Mutations in a minibinder designed against pyrimidine/purine nucleoside phosphorylase

The target was a bacterial pyrimidine/purine nucleoside phosphorylase.

Target sequence: MAERIQGVDVAMLGNIYLDGKVQSRSVFFADGSRKTLGVMLPGEYFFDVGDREVMEITAGAFEVQLPGETAWKPFPAGTSFELPPNTKYGIRCAEISQYLCSYYK

Starting binder sequence: ESEEERRRKLRNKLQLATMHAQDKLYSIHRDLVKYANEKGDEESRQIARNLVRAIEALNRGAQEIVALLAQ

Co-folded model of the target and the binder:
């Protein structure tokens, strides 16, 4: 059964990264917290992390180079990982894959 | 390095910088919403909404520049 987010404001303008290879849509809860629903095309990407994040994989599969690690670990749909604040990480996928990113202080 | 590769690198830099700016500003926006909820008045809620407008304008401006660098 597909899960939905309810009771949110949705930004009309999407977030576009890396010439569209990574895209996301911001949603906002009444308490002001934000999540992003993202899509990545096949590729390998490196991002900086601000606030702590939790990445939940919703479709496809990723491999992730977690902060401070050299190995790439698999994260298929239905799995998740945490990103400590103020770190850097790598993420890649061989097929179009999707995620939900949550931001925490 | 080709002109197209230089422009692609500039587009990528701008897109990533915009993402990082959004992340920091939306973190502050969460604080403003909490403040507005505690105050309970419309002026405070409008302040939080004004920050969202500024963030959205930044994102829109960045996307327009990226489009110019794509042609």
């Amino acid at each position: 059964m597909a899960e939905r987010i309810q009771g949110v404001d949705v930004a009309m303008l999407g977030n576009i990264y890396l010439d569209g290879k990574v895209q996301s849509r911001s949603v906002f809860f009444a308490d002001g917290s934000r999540k992003t629903l993202g899509v990545m095309l096949p590729g390998e990407y490196f991002f900086d992390v601000g606030d702590r994040e939790v990445m939940e994989i919703t479709a496809g599969a990723f491999e992730v180079q977690l902060p401070g690690e050299t190995a790439w670990k698999p994260f298929p749909a239905g799995t998740s990982f945490e990103l400590p604040p103020n770190t850097k990480y790598g993420i890649r996928c061989a097929e179009i894959s999707q995620y939900l990113c949550s931001y925490y202080k | 390095e080709s002109e197209e590769e230089r422009r692609r690198k500039l587009r990528n830099k701008l897109q990533l910088a915009t993402m990082h700016a959004q992340d920091k500003l939306y973190s502050i926006h969460r604080d403003l919403v909490k403040y507005a909820n505690e105050k309970g008045d419309e002026e405070s809620r409008q302040i939080a909404r004004n920050l969202v407008r500024a963030i959205e304008a930044l994102n829109r401006g960045a996307q327009e520049i990226v489009a110019l660098l794509a042609q």

All structures and binding effects were predicted from computer models of the interface, not measured.

Step 1. Val33→Tyr, in helix 1 of the binder, left the ranking about the same as that of the starting design. Valine had rested against target Asp31 and Gly32. Tyrosine kept these contacts and also reached Ala30 in the same loop, hydrogen-bonding to its backbone. The added contacts brought no evident benefit, and the mutation was not kept.

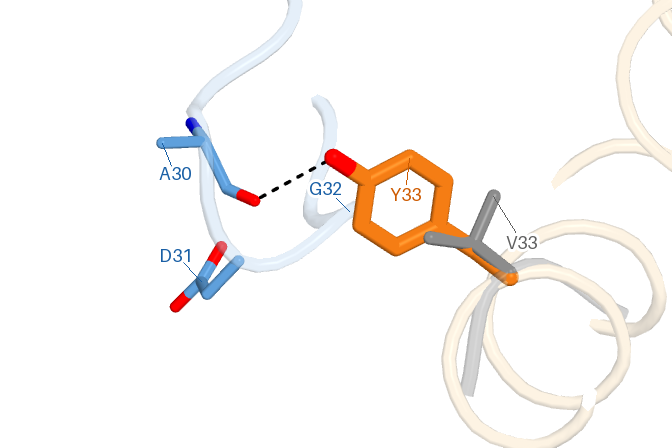
Binder Val33→Tyr beside target Ala30, Asp31 and Gly32, with the old side chain in gray, the new one in orange and target residues in blue. The close-ups each come from a single predicted structure, whose polar contacts are dashed; the text counts only contacts that most of the models share.

Step 2. The helix 1 mutations His20→Ala and Ser27→Lys were together computed to be unfavorable. Alanine lost the histidine's contact with target Asp48, while lysine replaced the serine's hydrogen bonds to target Asp51 and Lys105 with a salt bridge to Asp51. Elsewhere, binder Met19 traded target Phe47 for Asn15, and binder Asn59 lost its hydrogen bond to that asparagine. Either mutation could have been responsible, and both were dropped.

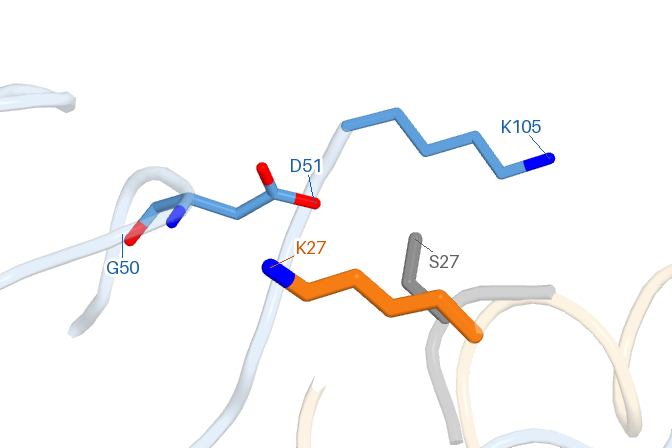
Binder Ser27→Lys with target Gly50, Asp51 and Lys105.

Step 3. With Leu16→Tyr and Tyr26→Phe in helix 1, the design ranked lower than the running best. Leucine had lain against the hydrophobic target residues Leu18 and Phe47. Tyrosine kept Phe47 but gave up Leu18, forming hydrogen bonds with target Asp48 instead. Binder Phe26 retained the contacts with target Phe28 and Arg34. Exchanging hydrophobic packing for polar bonds may have been costly, although the missing hydroxyl at position 26 could also have mattered. Neither mutation was retained.

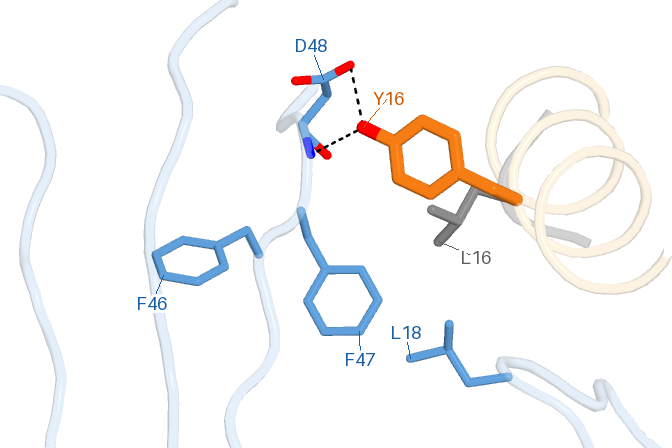
Binder Leu16→Tyr with target Leu18, Phe46, Phe47 and Asp48.

Step 4. Tyr26→Arg in helix 1 was paired with Asn59→Met in helix 2, and the predicted effect was strongly negative. In the running best, the tyrosine lay against target Phe28 and Arg34, while the asparagine touched target Leu13 and hydrogen-bonded to Asn15 and the Gly14 backbone. The variant could not be placed reliably on the target, so its contacts were unknown. Repulsion from Arg34 and the loss of the asparagine's polar group were both plausible causes. The pair was discarded.

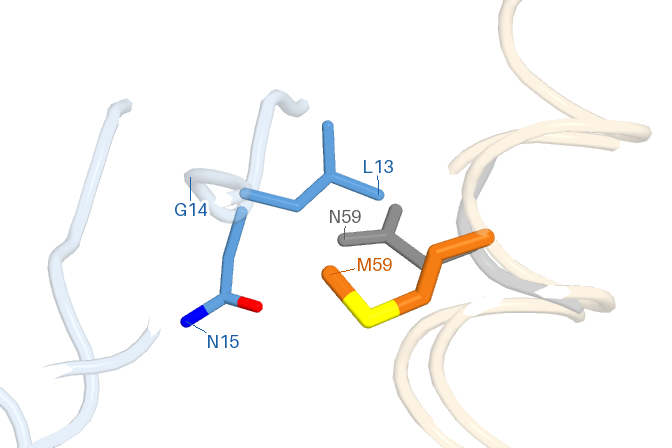
Binder Asn59→Met with target Leu13, Gly14 and Asn15.

Step 5. Arg30→Ala and Asn37→Lys, both in helix 1, were computed to be roughly neutral together. Arginine had lain along target Gly32 and Ser33 and hydrogen-bonded to the backbone of target Tyr103, whereas alanine only grazed target Asp31 and Gly32. Lysine gained a hydrogen bond to the backbone of target Ala30, and binder Ser27 gained a backbone hydrogen bond with target Lys105. Gains may have offset losses, or the arginine may have contributed little. The running best was unchanged.

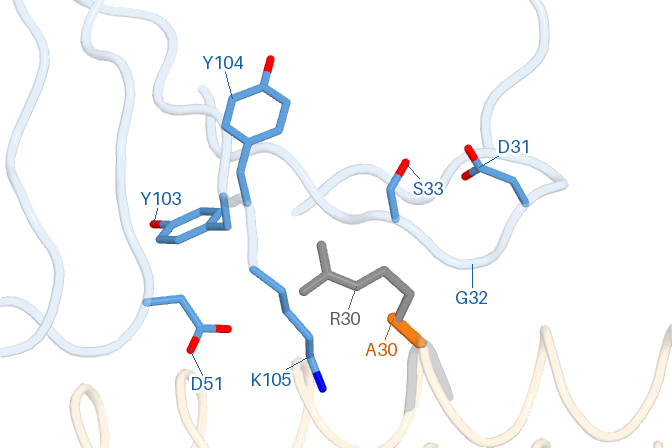
Binder Arg30→Ala with nearby target residues, including Asp31, Gly32, Ser33 and Tyr103.

Step 6. Arg30→Leu alone made no appreciable difference to the ranking. Leucine kept the contact with target Gly32 but not those with Ser33 or Tyr103, and binder Val33 lost its contact with target Asp31. This tolerance suggested that the arginine's charge and hydrogen bond were dispensable. Leucine was not adopted.

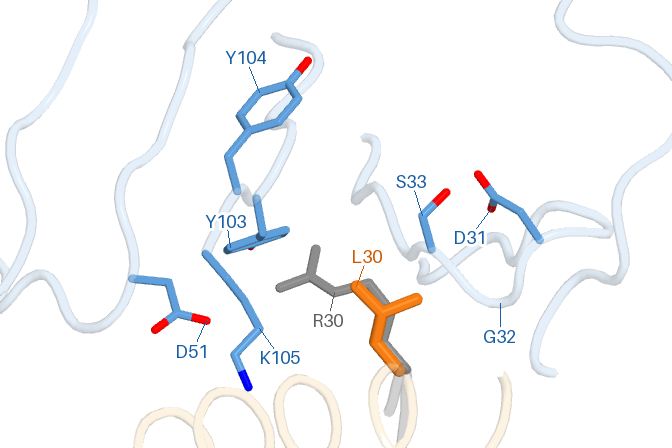
Binder Arg30→Leu with nearby target residues, including Gly32, Ser33 and Tyr103.

Step 7. The modelled interface deteriorated with Gln63→Asp in helix 2. Glutamine had contacted target Leu13 and hydrogen-bonded to the Gly14 backbone, but aspartate only brushed Leu13. Binder Asn59, one helical turn away, also lost its contacts with target Leu13, Gly14 and Asn15. Aspartate is shorter and has no amide to donate a hydrogen bond, which probably loosened helix 2 from this loop. Gln63 stayed.

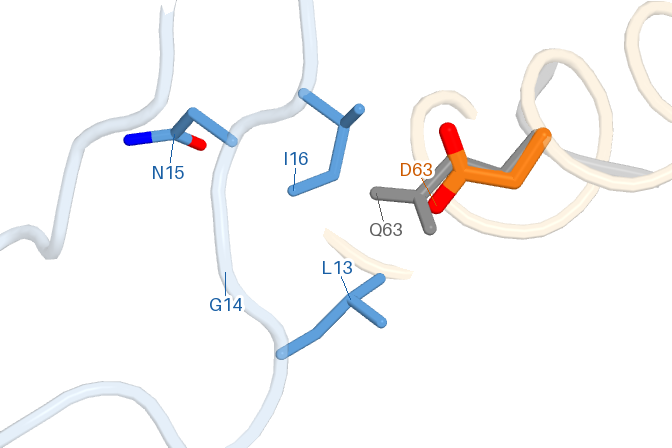
Binder Gln63→Asp with target Leu13, Gly14, Asn15 and Ile16.

Step 8. The variant carrying Asn12→Tyr in helix 1 was expected to be a stronger binder. Asparagine had contacted only target Leu18, whereas tyrosine covered both Leu18 and Asp19. Binder Gln15 also gained a hydrogen bond to target Asp19. The broad aromatic ring probably suited the leucine of this loop better than a small polar amide did. This design became the running best.

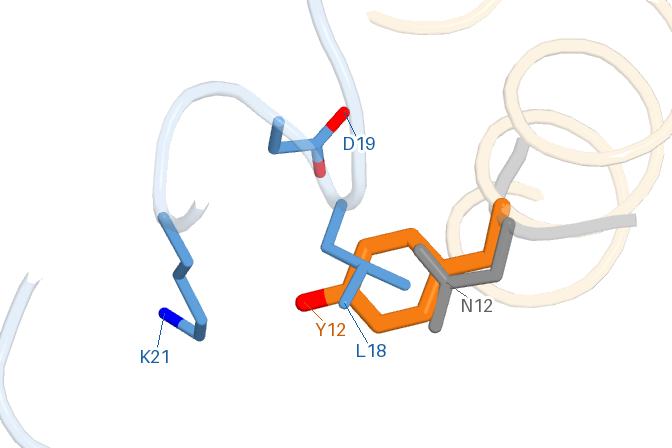
Binder Asn12→Tyr with target Leu18, Asp19 and Lys21.

Step 9. His20→Tyr in helix 1 ranked about level with the new running best. Both rings rested on target Asp48, and tyrosine added a hydrogen bond to its backbone. Such a bond may do little more than replace one to water, which could explain the lack of benefit. Histidine was retained.

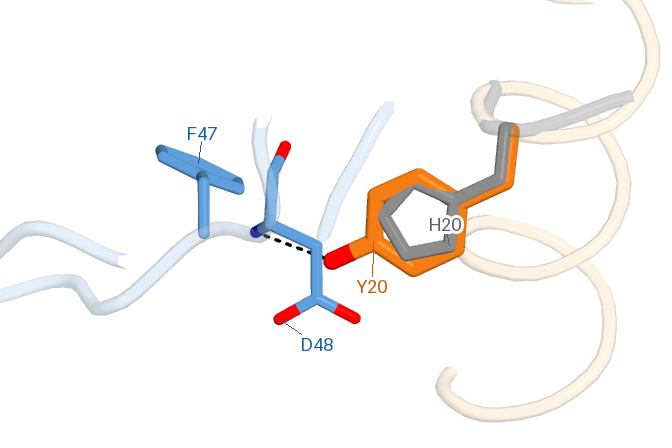
Binder His20→Tyr with target Phe47 and Asp48.

Step 10. Combining Asp31→Glu with Val33→Tyr in helix 1 had a negative predicted effect. Glutamate preserved the salt bridge to target Lys105, and tyrosine again added contacts with target Ala30, but binder Arg30 no longer lay against target Gly32. Because Val33→Tyr had been neutral in the starting design, the longer acid or the combination was the likelier cause. The contacts offered little further explanation, and neither mutation was kept.

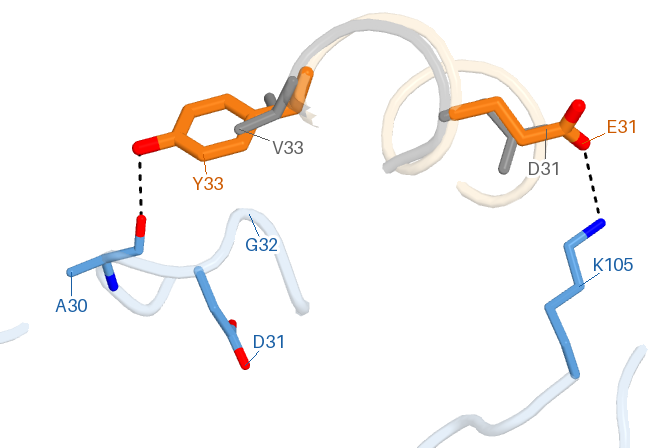
Binder Val33→Tyr and Asp31→Glu with target Ala30, Asp31, Gly32 and Lys105.

Step 11. With Gln15→Lys and Arg30→Gln in helix 1, the design ranked far lower. Binder Gln15 had hydrogen-bonded to the backbone of target Leu18 and Asp19 and to the Asp19 side chain. Lysine stayed against target Tyr17 but bonded to the Ile16 backbone instead. Binder Gln30 kept target Gly32 and Ser33, while losing the arginine's bond to Tyr103 and, as modelled in this running best, its Tyr104 contact and Asp51 salt bridge. Binder Asn59 also lost its hold on target Leu13, Gly14 and Asn15, suggesting a disturbance that spread to helix 2. The pair was rejected.

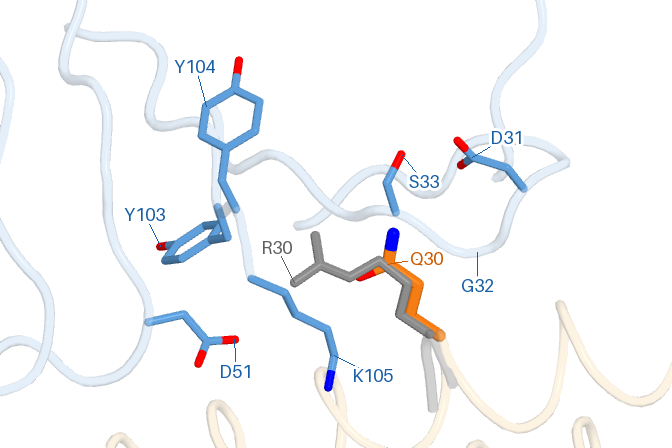
Binder Arg30→Gln with nearby target residues, including Gly32, Ser33, Asp51, Tyr103 and Tyr104.

Step 12. The predicted effect of Arg8→Ile, early in helix 1, was negligible. Arginine had made only glancing contact with target Asp19, and isoleucine made no lasting contact, consistent with a position at the margin of the interface. The running best remained as it was.

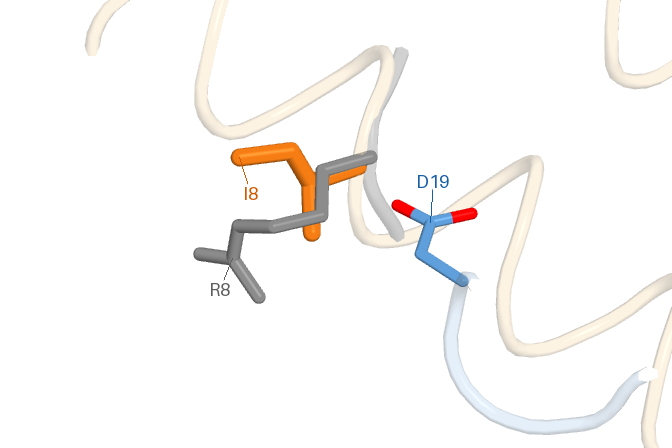
Binder Arg8→Ile with target Asp19.

Step 13. Gln63→Asp, now in the design containing Tyr12, was again computed to be unfavorable. Aspartate lost the hydrogen bond to the backbone of target Gly14 and scarcely reached Leu13. Binder Asn59 lost contact with the same two residues, and binder Gln15 lost its bond to the side chain of target Asp19. The repeated result supported a role for glutamine in anchoring helix 2, and it was kept.

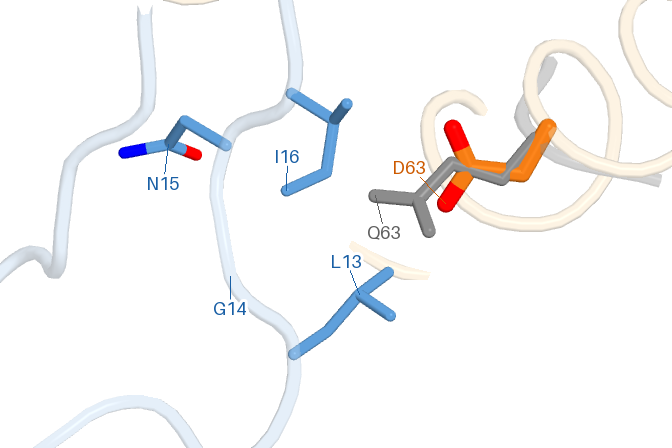
Binder Gln63→Asp beside the target segment from Leu13 to Ile16.

Step 14. His20→Lys left the modelled interface about as favorable as before. Lysine maintained the contact with target Asp48 and added a salt bridge to it. The attraction may have been cancelled by the cost of desolvating the charges and restraining a flexible side chain. The mutation was not carried forward.

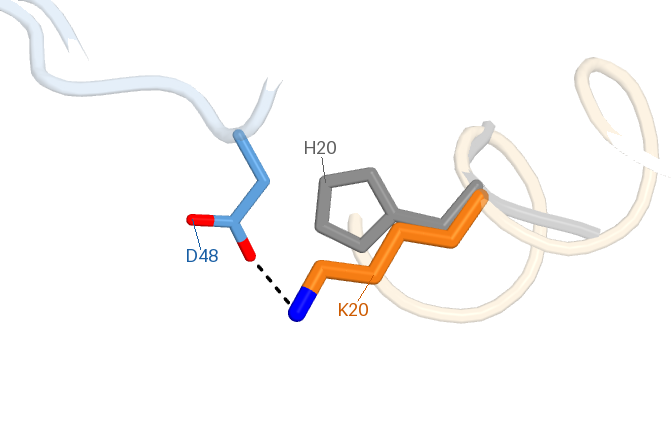
Binder His20→Lys with target Asp48.

Step 15. Arg8→Asp together with Tyr26→Arg was expected to give a much weaker binder. No dependable binding arrangement emerged, so new contacts could not be assigned. Step 4 had shared both Tyr26→Arg and this outcome, which pointed to the cost of replacing an aromatic ring with a positive charge beside target Phe28 and Arg34. That mutation was never tested alone, however, and binder Asp8 might also have been repelled by target Asp19. Both were discarded.

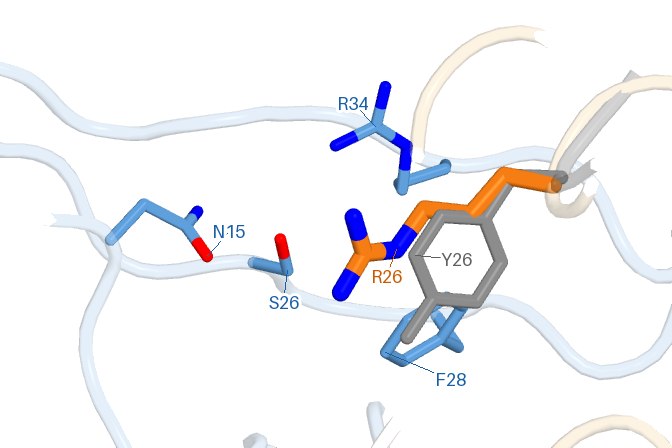
Binder Tyr26→Arg, with the variant superimposed on the earlier design's pose, beside target Asn15, Ser26, Phe28 and Arg34.

Step 16. With Arg30→Gln in helix 1 and Arg49→Lys in helix 2, the modelled interface improved. Glutamine stayed against target Gly32 and Ser33 but gave up the arginine's interactions with target Asp51, Tyr103 and Tyr104. Neither residue at binder position 49 made sustained contact with the target. The contacts therefore did not explain the gain, and neither mutation could be credited alone. The result did suggest that Lys15 had been the main liability in step 11. Both mutations entered the running best.

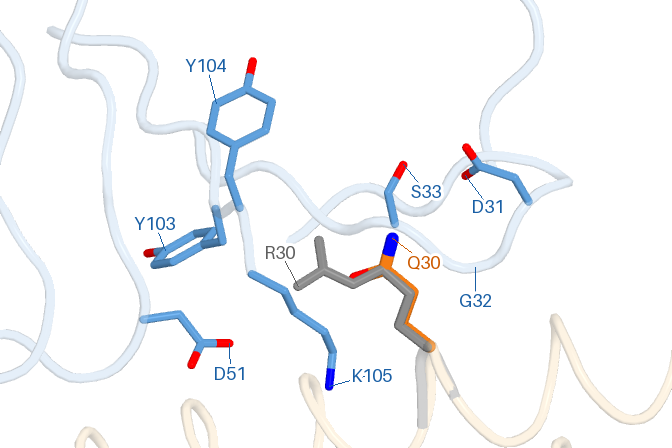
Binder Arg30→Gln among target residues including Gly32, Ser33, Asp51 and Tyr103.

Step 17. Gln15→Asp in helix 1 ranked higher than the running best. Aspartate kept the contact with target Tyr17 and the hydrogen bond to the Leu18 backbone, but lost the bonds to target Asp19, against which binder Arg11 also stopped packing. Elsewhere, binder Gln22 gained a hydrogen bond to target Tyr17, and binder Gln63 came to rest against target Ile16. The shorter side chain may have let both helices settle more favorably on this strand. The mutation was carried forward.

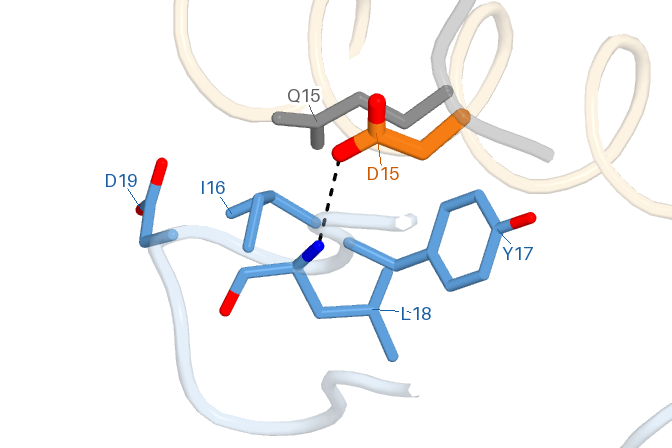
Binder Gln15→Asp with target Ile16, Tyr17, Leu18 and Asp19.

Step 18. Gln22→Pro in helix 1 and Asn59→Arg in helix 2 were jointly computed to be unfavorable. Proline lost the hydrogen bond to target Tyr17. Arginine bonded to target Asn15 and Tyr17, but left Leu13 and Gly14 and approached the like charge of target Arg34. Target Asp51 switched its hydrogen bond from binder Ser27 to binder Asp23, and binder Tyr12 lost contact with target Asp19. Helix distortion by proline, charge repulsion or both could have been responsible. Neither mutation was kept.

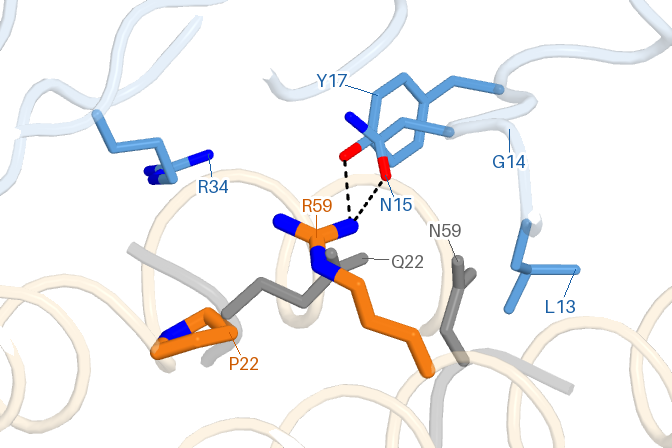
Binder Asn59→Arg and Gln22→Pro with target Leu13, Gly14, Asn15, Tyr17 and Arg34.

The best design overall was that of step 17, carrying Asn12→Tyr, Gln15→Asp, Arg30→Gln and Arg49→Lys. It ranked far higher than the starting design, and its interface was predicted with confidence.

Final binder sequence: ESEEERRRKLRYKLDLATMHAQDKLYSIHQDLVKYANEKGDEESRQIAKNLVRAIEALNRGAQEIVALLAQ

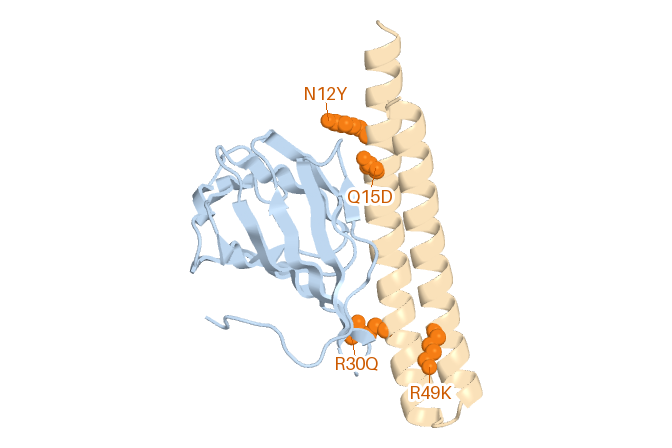
The whole final complex, with the target in pale blue, the binder in pale orange and the side chains that differ from the start as orange spheres.

Against this target, the predictions favored a binder whose first helix laid aromatic and hydrophobic side chains on the target's nonpolar residues. Binder Tyr12, Leu16 and Met19 together covered target Tyr17, Leu18 and Phe47, while the ring of binder Tyr26 lay against target Phe28 and Arg34. At binder position 15, a short aspartate bonded to the backbone of target Leu18 was preferred to glutamine. On helix 2, the favored design kept the neutral amides Asn59 and Gln63, both hydrogen-bonded to the backbone of target Gly14.

Polar contacts completed the modelled interface, although their separate contributions were not established. Binder Arg11, Asp23 and Asp31 formed salt bridges with target Asp19, Arg34 and Lys105, respectively. Binder Gln22 bonded to target Tyr17, and binder Ser27 to target Asp51 and Lys105. Binder positions 8, 20, 30 and 33 tolerated the single substitutions tried, and Gln30 was favored in combination with Lys49. Extra polar bonds from positions 20 and 33 brought no predicted gain.

The predictions argued most directly against aspartate at binder position 63. On the evidence of paired mutations only, they argued strongly against Arg26 and Lys15, and they also disfavored the binder combinations Ala20 with Lys27, Tyr16 with Phe26, Glu31 with Tyr33, and Pro22 with Arg59.